# Substitutions in a nanobody against a blue copper domain protein

The target is a blue (type 1) copper domain-containing protein from Pseudomonadota.

Target sequence: MKTIKSLLLVLGLSPMLVWAAGSMEGHASPASASKSAAGQPGKPAKVSRTVNVTMSDTMRFAPDSIQVKRGETVRFVVRNVGKVEHEMVIGTAAELKEHAQMMRSMPDAKHPTPNQITLAPGKQGTLVWQFDGPGTVEFACLVPGHFEAGMVGKVAVK

Starting nanobody, numbered sequentially like the target: QVQLVESGGGLVQPGGRLRLSCAASGFGFRPIAMQWYRQSPGTERELVAAINLVTGDTDYGDSVKGRFTISRDNAKTTVYLEMNSLKPEDTATYYCSAGVRGRKYWGRGTQVTVSS

In silico complex, binder last:
């Protein structure tokens, strides 16, 4: 059964992984893609409404489903009602999944971005976002373990 | 894979009581949190209750606070919803959910009907 060895070596060759790494480099930055697919940072002067969002230790946002109009700028007043750190990160499903994976493998590679707010227990803050296109935009807590637990919400942009 | 099976629904009079169960199985990775949602025809699903399976912390929808209680039995990998003082407005299909790998998974639901 040494034919398995030669078959496995050919199928598992480094060129396949290098090719996949090149493809992953095309998806390497969810933050660099977030400005058009998920929207963009909103201007406070253009805010059309305010949505209050709570984050809890049950791994939930309340509300976890929000509808907005295409082009609408929303002020999110976000409150952490739990006893551990939570965050609200806005993005596409793919961007949030990639960001969550990156945070697990490289937790010190954090950089502030306008699409997120991170809050200590009991704290409150604001996040202003413009939703440009029709579709579904997501938001999630990317604190390690929380995204995996399903701490995710959706914004339907009509 | 995670499997969620709800039970305990039925027909009950206003002011009555029901207890729902959700048995979770098939996880190689235990969910950190589980939830109950409900949905009436023509509406979006709404949160009823949530529980952190590690800490026991709970969360409730405003319309059910003080009437419903979520609890857990980790030995049976089961969560419960004790529903008291039921109202016609509580009529819905009740769904159990858990998050796995950034996705929510849902049971098939159990019908609760509150009518006089």
């Amino acid at each position: 059964m040494k034919t398995i060895k030669s078959l496995l070596l050919v199928l598992g060759l480094s060129p396949m992984l290098v090719w996949a790494a090149g493809s992953m480099e095309g998806h390497a930055s969810p933050a660099s893609a977030s400005k058009s697919a998920a929207g963009q940072p909103g201007k406070p002067a253009k805010v059309s409404r305010t949505v209050n969002v709570t984050m809890s230790d049950t791994m939930r946002f309340a509300p976890d489903s929000i509808q907005v109009k295409r082009g609408e700028t929303v002020r999110f007043v976000v409150r952490n009602v739990g006893k551990v750190e939570h965050e609200m990160v806005i993005g596409t499903a793919a961007e949030l999944k990639e960001h969550a994976q990156m945070m697990r493998s490289m937790p010190d590679a954090k950089h502030p971005t306008p699409n997120q707010i991170t809050l200590a227990p009991g704290k409150q803050g604001t996040l202003v976002w413009q939703f440009d296109g029709p579709g579904t935009v997501e938001f999630a807590c990317l604190v390690p373990g929380h995204f995996e637990a399903g701490m995710v919400g959706k914004v339907a942009v009509k | 894979q995670v499997q969620l099976v709800e039970s305990g629904g039925g027909l009950v009079q206003p002011g009555g009581r029901l207890r729902l169960s959700c048995a979770a199985s098939g996880f190689g990775f235990r969910p950190i949190a589980m939830q109950w949602y409900r949905q009436s025809p023509g509406t979006e699903r709404e949160l009823v209750a949530a529980i952190n399976l590690v800490t026991g912390d709970t969360d409730y929808g405003d319309s059910v606070k003080g009437r419903f209680t979520i609890s857990r039995d980790n030995a049976k990998t089961t969560v419960y919803l004790e529903m008291n003082s039921l109202k016609p407005e509580d009529t819905a299909t009740y769904y159990c959910s858990a998050g796995v790998r950034g996705r929510k998974y849902w049971g098939r639901g159990t019908q609760v009907t509150v009518s006089s």

All structures and outcomes described here are computed predictions, unverified by measurement.

## K104→R

The first mutant replaced K104, a lysine in the binder's CDR3 that formed a salt bridge with target D64. The substitution likely favored complex formation, and the mutant became the running best.

In place of the salt bridge, binder R104 made a hydrogen bond to the backbone of target G150. Arginine keeps the positive charge but offers more hydrogen-bond donors, which may have suited this backbone site.

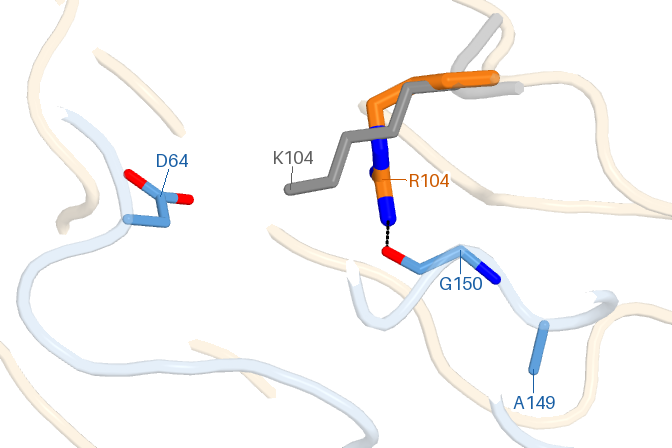
K104→R near target D64, A149 and G150, with the old side chain in gray, the new one in orange and target residues in blue. Here and below, any dashes link polar atoms that lie close in one sampled model; a bond that most other predictions lack is treated as absent in the text.

## V100→T, R101→E and R103→G

All three positions lay in CDR3. Binder V100 grazed target E148, R101 made a backbone-to-backbone hydrogen bond with it, and R103 had no lasting contact. In terms of predicted binding, the mutant was far inferior to the running best and was discarded.

It had no reliable placement on the target. With a new hydroxyl, a reversed charge and a lost side chain arriving together, this mutant alone could not identify the cause.

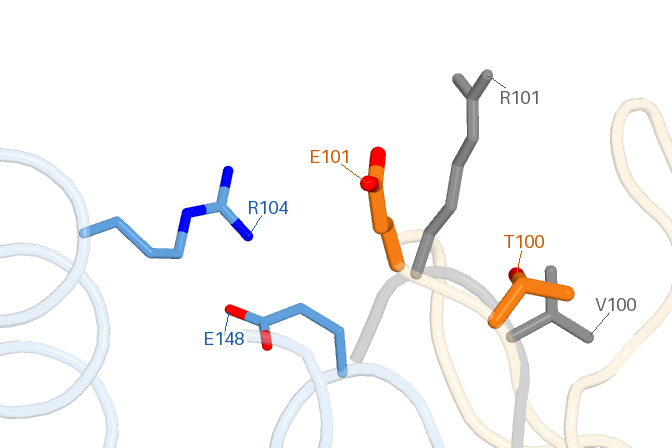
R101→E and V100→T, overlaid on the earlier design's pose, with target R104 and E148.

## R103→G

This mutant changed only binder R103, which made no persistent contact with the target. With glycine there, recognition was predicted to deteriorate sharply, so arginine stayed.

No dependable complex emerged, and the contacts did not explain why. Glycine may have made CDR3 too flexible, or the arginine may have supported the loop's shape.

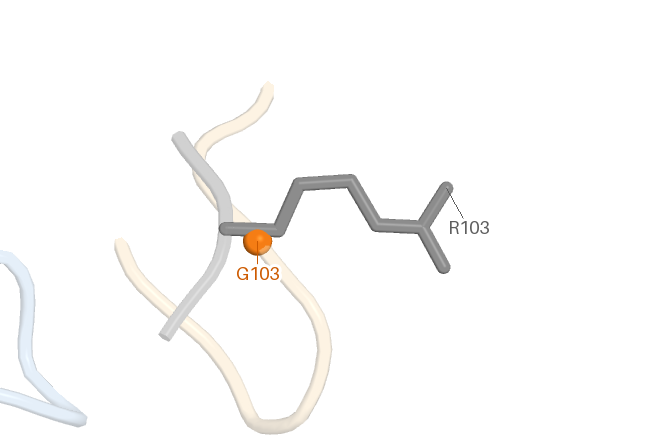
R103→G, overlaid on the earlier design's pose, with no target residue close enough to be drawn.

## G102→P

Binder G102, in CDR3, was hydrogen-bonded to target E148, backbone to backbone. The proline mutant was likely a much looser binder than the running best and was dropped.

Its position on the target was uncertain. Proline lacks a backbone NH and restricts the chain's angles, either of which could have disrupted the pairing with E148.

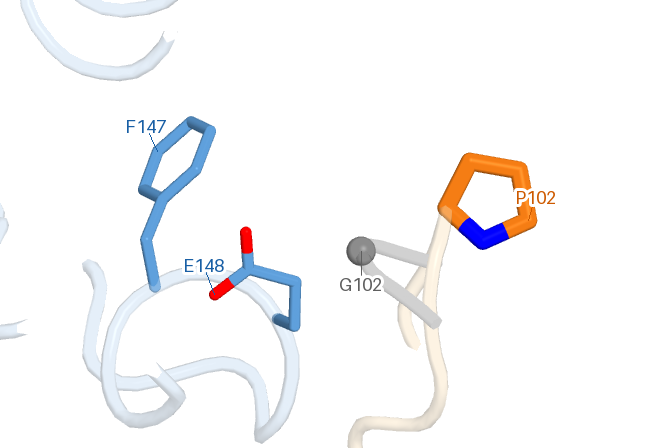
G102→P beside target F147 and E148.

## G99→A and G102→F

Two CDR3 glycines were replaced. Binder G99 brushed target E148, A149 and G150, while G102 held its backbone bond to E148. Once both substitutions were introduced, the modelled interaction strengthened, and this mutant became the running best.

F102 kept the backbone bond and packed against target K97, F147 and E148, whereas A99 touched as lightly as glycine had. Elsewhere, binder D57 gained a salt bridge to target K83, while hydrogen bonds from binder Y37 to target D64 and from binder R104 to target G150 disappeared. The aromatic packing plausibly helped, as might a stiffer loop, but neither substitution was tested alone.

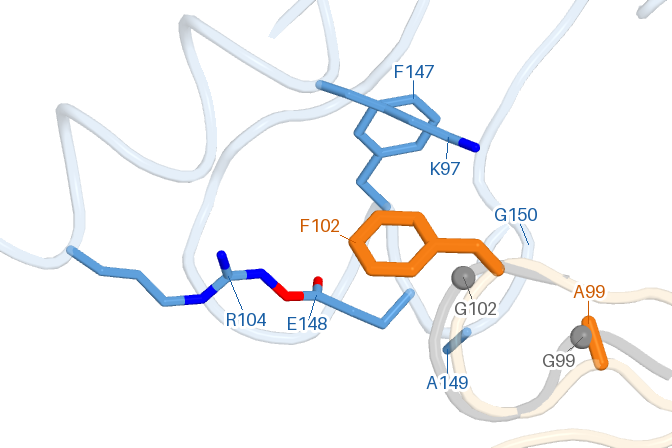
G102→F and G99→A among target K97, R104, F147, E148, A149 and G150.

## V100→T

Here the only substitution was at binder V100, on the fringe of target E148. Relative to the running best, the mutant probably bound much worse, and valine was retained.

No convincing binding mode remained, which so light a contact could hardly explain. Threonine has nearly valine's shape but trades a methyl for a hydroxyl, so a hydrophobic side chain may have been needed to organize CDR3.

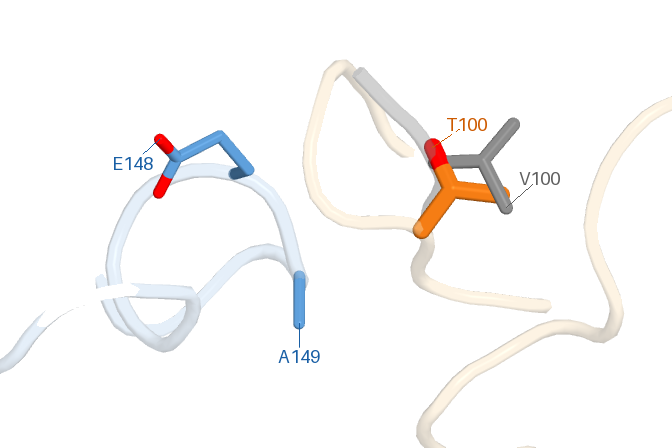
V100→T, overlaid on the earlier design's pose, near target E148 and A149.

## A99→Y

Binder A99 made only glancing contact with target E148, A149 and G150. Tyrosine at this CDR3 position likely disfavored complex formation and was not kept.

Y99 packed against all three residues and target V152, and binder Y37 regained its bond to target D64. However, binder A33 lost its packing on target T58 and M59, and binder D57 lost its salt bridge to target K83. The large ring seems to have shifted the binder, gaining local contact at the expense of the CDR1 and CDR2 fit.

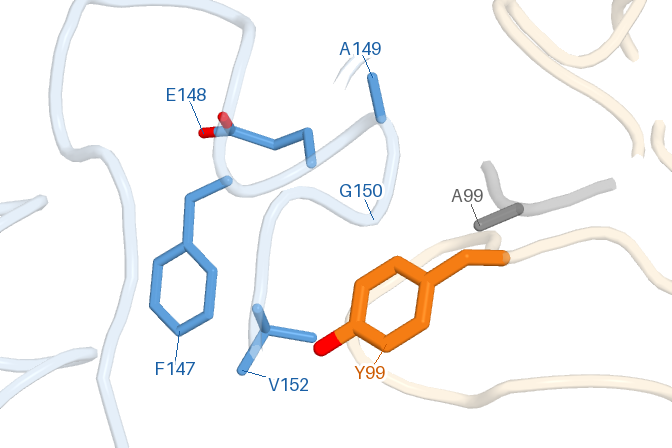
A99→Y with target F147, E148, A149, G150 and V152.

## I32→Q

In CDR1, binder I32 rested against target M59 and A149. In terms of binding the target, glutamine presumably made the binder inferior to the running best, which stayed unchanged.

Q32 reached the same two residues, and the hydrogen bonds of binder Y37 to target D64 and binder R104 to target G150 returned, but binder A33 no longer packed on target T58. A polar amide was probably a poor match for the nonpolar methionine and alanine, and the recovered bonds did not compensate.

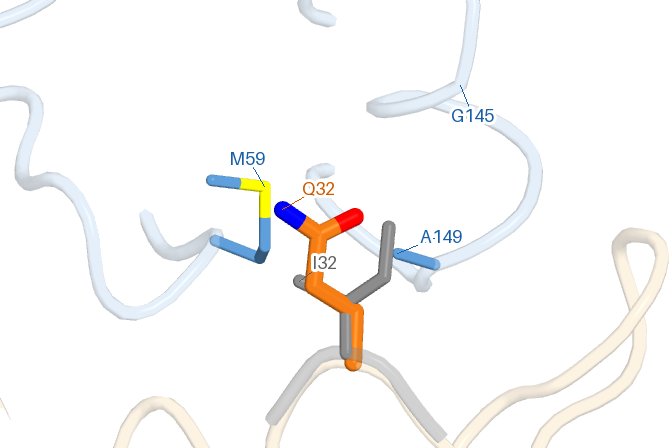
I32→Q near target M59, G145 and A149.

## A33→V, D57→I and V100→T

Binder A33, in CDR1, packed on target T58 and M59. Binder D57, in CDR2, bridged to target K83 but also sat near the like-charged target D57, and binder V100 skimmed target E148. With all three replaced, recognition was expected to deteriorate greatly, and the mutant was set aside.

It could not be placed with confidence. V100→T had done as much alone on this running best, so the other substitutions could not be judged.

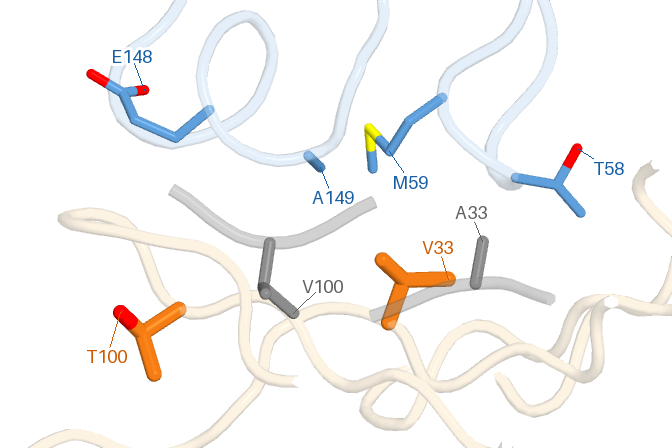
A33→V and V100→T with target T58, M59, E148 and A149.

## A33→V, V100→T and R103→G

This mutant altered binder A33, which lay against target T58 and M59, along with V100 at the edge of target E148 and the non-contacting R103. It was likely far looser than the running best and was not carried forward.

No trustworthy complex was obtained. Each CDR3 substitution had been damaging alone, which probably masked any effect of the bulkier valine at 33.

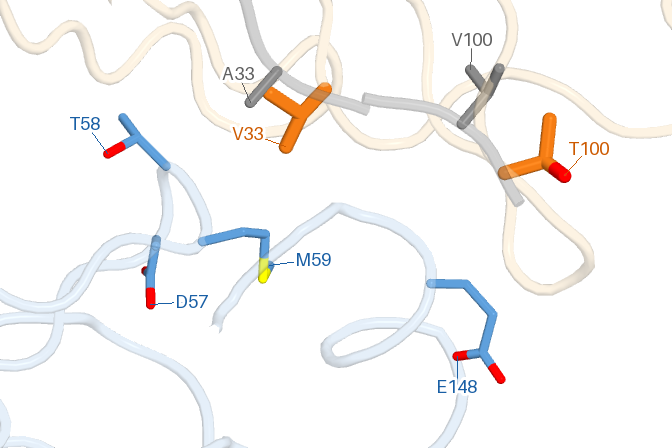
A33→V and V100→T near target D57, T58, M59 and E148.

## I32→L, D57→Y and T58→S

Binder I32 packed on target M59 and A149. In CDR2, binder D57 lay between an attractive target K83 and a repulsive target D57, while binder T58 just reached target T58. With these substitutions, the predicted interaction strengthened, giving a new running best.

L32 and S58 kept their predecessors' contacts. Binder Y57 gave up the salt bridge, but packed on target D57 and T58 and hydrogen-bonded to the backbone of target V81. Replacing a charge conflict with a neutral ring that could also donate a hydrogen bond was a plausible benefit, although the credit belonged to the three substitutions as a group.

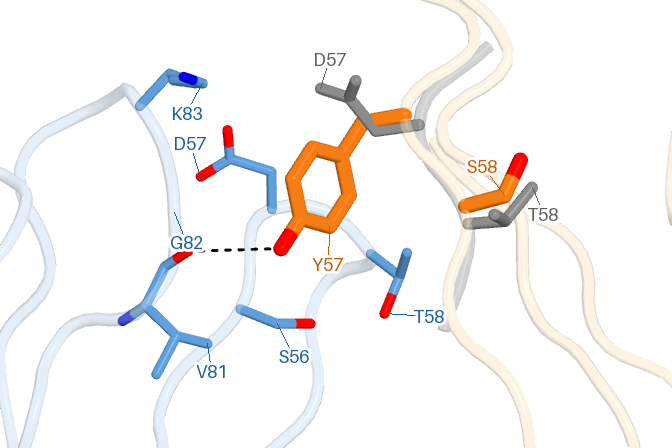
D57→Y and T58→S with target S56, D57, T58, V81, G82 and K83.

## N52→I, V100→T and R101→E

Binder N52, in CDR2, was hydrogen-bonded to the backbone of target D57. Binder V100 lightly touched target E148, and R101 paired with that residue's backbone. Relative to the running best, the mutant probably bound far worse and was rejected.

Its binding mode was unresolved. Isoleucine cannot make asparagine's side-chain hydrogen bond, but V100→T could have accounted for the result by itself.

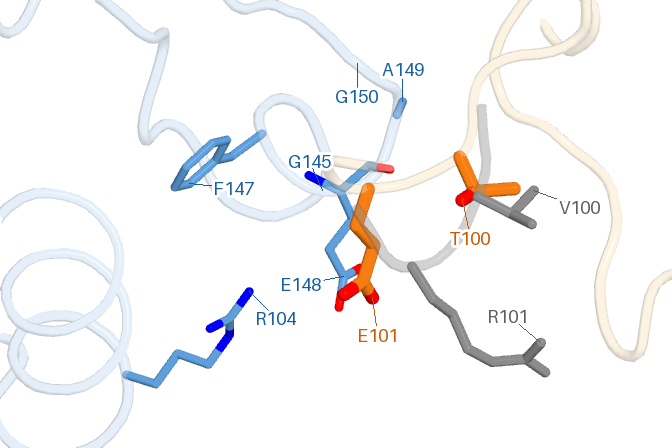
R101→E and V100→T, overlaid on the earlier design's pose, with target R104, G145, F147, E148, A149 and G150.

## R101→E

This time the charge was reversed at binder R101 alone, the residue whose backbone bonded to that of target E148. The substitution likely left complex formation about unchanged, and the running best kept its arginine.

E101 preserved the bond, and binder F102 gained contact with target A100. A backbone interaction need not depend on the side chain, which probably explained the tolerance and suggested that R101→E had not driven the earlier losses.

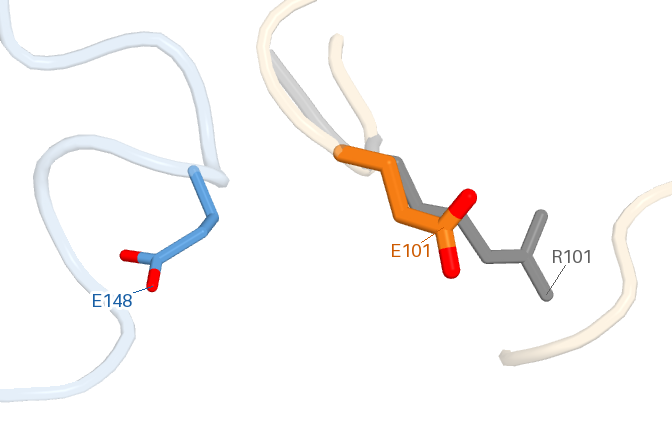
R101→E beside target E148.

## Y57→I, R101→E and R103→G

Binder Y57 packed on target D57 and T58 and bonded to the target V81 backbone. Binder R101 paired with target E148, while R103 had no stable partner on the target. For binding, the three substitutions presumably made the mutant far inferior, and none was kept.

No credible arrangement of the two proteins was found. R103→G was the likeliest cause, given its effect alone, though isoleucine at 57 also removed a hydrogen-bonding hydroxyl.

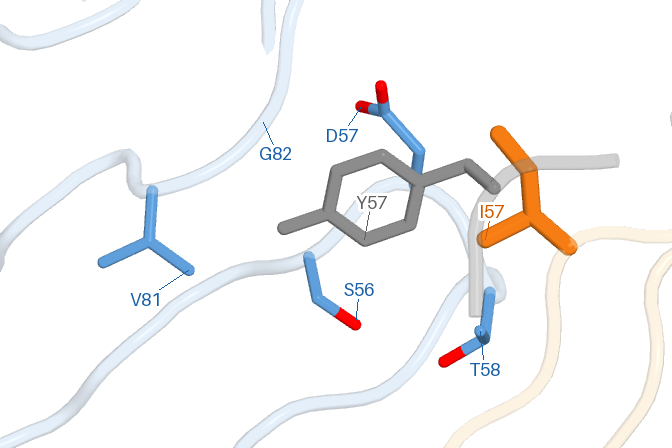
Y57→I near target S56, D57, T58, V81 and G82.

## L32→I, Y57→I and V100→T

Binder L32 lay against target M59 and A149, Y57 engaged target D57, T58 and V81, and V100 grazed target E148. Recognition was predicted to fall steeply with these replaced, so the running best stood.

The modelled complex was unreliable. Isoleucine at 32 had been compatible with earlier running bests, so suspicion fell on V100→T, with the role of Y57→I undetermined.

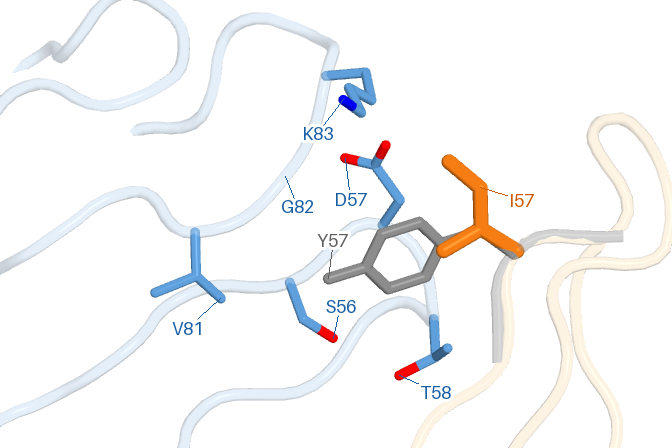
Y57→I, overlaid on the earlier design's pose, with target S56, D57, T58, V81, G82 and K83.

## Y57→I, V100→T and R101→E

This mutant replaced the binder's Y57 ring, which sat against target D57 and T58 and bonded to V81, plus binder V100 and R101 beside target E148. It was likely much looser than the running best and was discarded.

Its placement was again doubtful. As R101→E alone had been tolerated, V100→T was the simplest explanation and obscured any cost of losing the tyrosine.

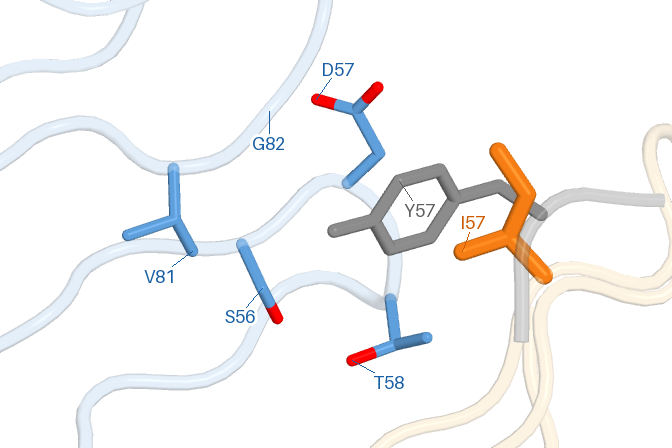
Y57→I among target S56, D57, T58, V81 and G82.

## L32→I and R103→G

Binder L32 contacted target M59 and A149, whereas binder R103 had no consistent contact. Once both substitutions were introduced, the computed interaction weakened greatly, and neither was adopted.

No well-defined complex formed in the model. Since the CDR1 change merely restored the starting residue, the result again pointed to glycine at 103.

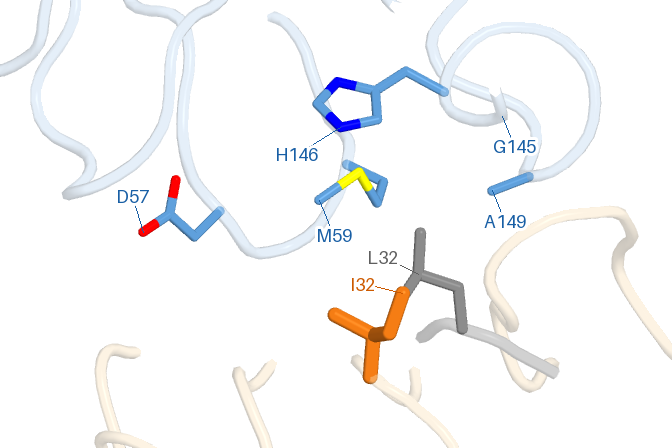
L32→I with target D57, M59, G145, H146 and A149.

## A33→V and V100→T

Binder A33 nestled against target T58 and M59, and binder V100 brushed target E148. Relative to the running best, this mutant probably bound much worse and was dropped.

Like every mutant carrying V100→T, it lacked a reliable position on the target. Valine might have crowded the site at 33, but it was never tested without that substitution.

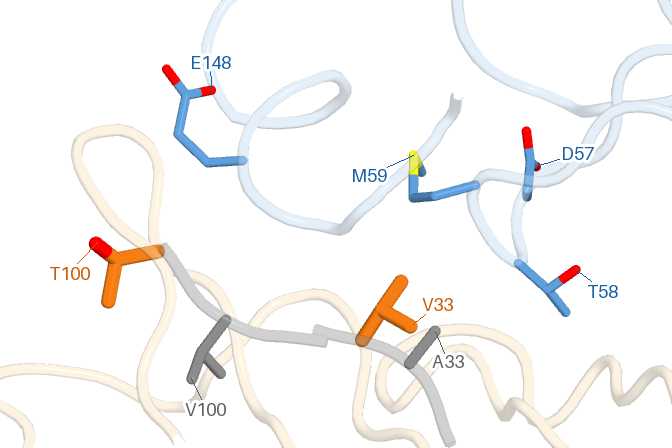
A33→V and V100→T beside target D57, T58, M59 and E148.

## The best design and what this target favors

The best design carried I32→L, D57→Y, T58→S, G99→A, G102→F and K104→R. It was predicted to bind far better than the starting nanobody, with a confidently modelled interface.

Final sequence: QVQLVESGGGLVQPGGRLRLSCAASGFGFRPLAMQWYRQSPGTERELVAAINLVTGYSDYGDSVKGRFTISRDNAKTTVYLEMNSLKPEDTATYYCSAAVRFRRYWGRGTQVTVSS

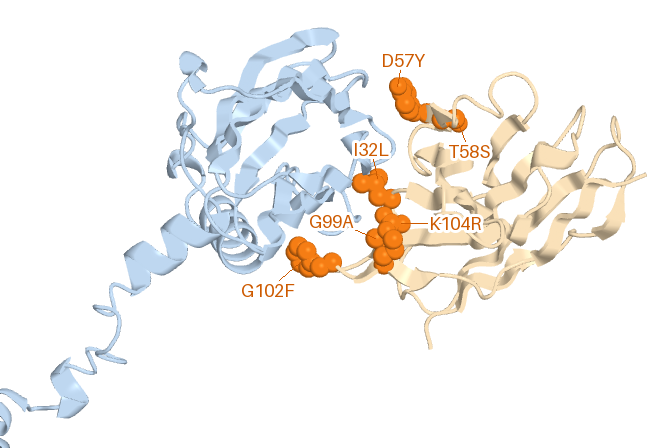
The whole final complex, with the target in pale blue, the binder in pale orange and side chains that differ from the start as orange spheres.

Around target residues 56–60, the predictions favored nonpolar packing combined with polar anchors. Binder L32 covered target M59 and A149, where a hydrophobic side chain did better than glutamine. Binder A33 fitted against target T58 and M59, A50 against target T58, and framework L47 against target R60. Binder N52 bonded to the target D57 backbone, while binder D59 bonded to target S56 and T58 and formed a salt bridge with R60. These anchors persisted, though their necessity was not tested separately. At binder position 57, the favored combination had a neutral, hydrogen-bonding aromatic instead of an acid facing target D57.

Along target residues 147–149, the predictions favored a CDR3 that paired its backbone with E148 through positions 101 and 102. Position 101 accepted either charge, and the preferred loop had a small alanine at 99 against target A149 and a phenylalanine at 102 against target F147 and E148. Arginine was preferred to lysine at binder position 104, although its hydrogen bond did not last into the final design.

The predictions argued against tyrosine at binder position 99, glutamine at 32 and, most strongly, proline at 102, threonine at 100 and glycine at 103. They favored keeping binder V100 and R103 despite little or no target contact, possibly because these residues held CDR3 in shape.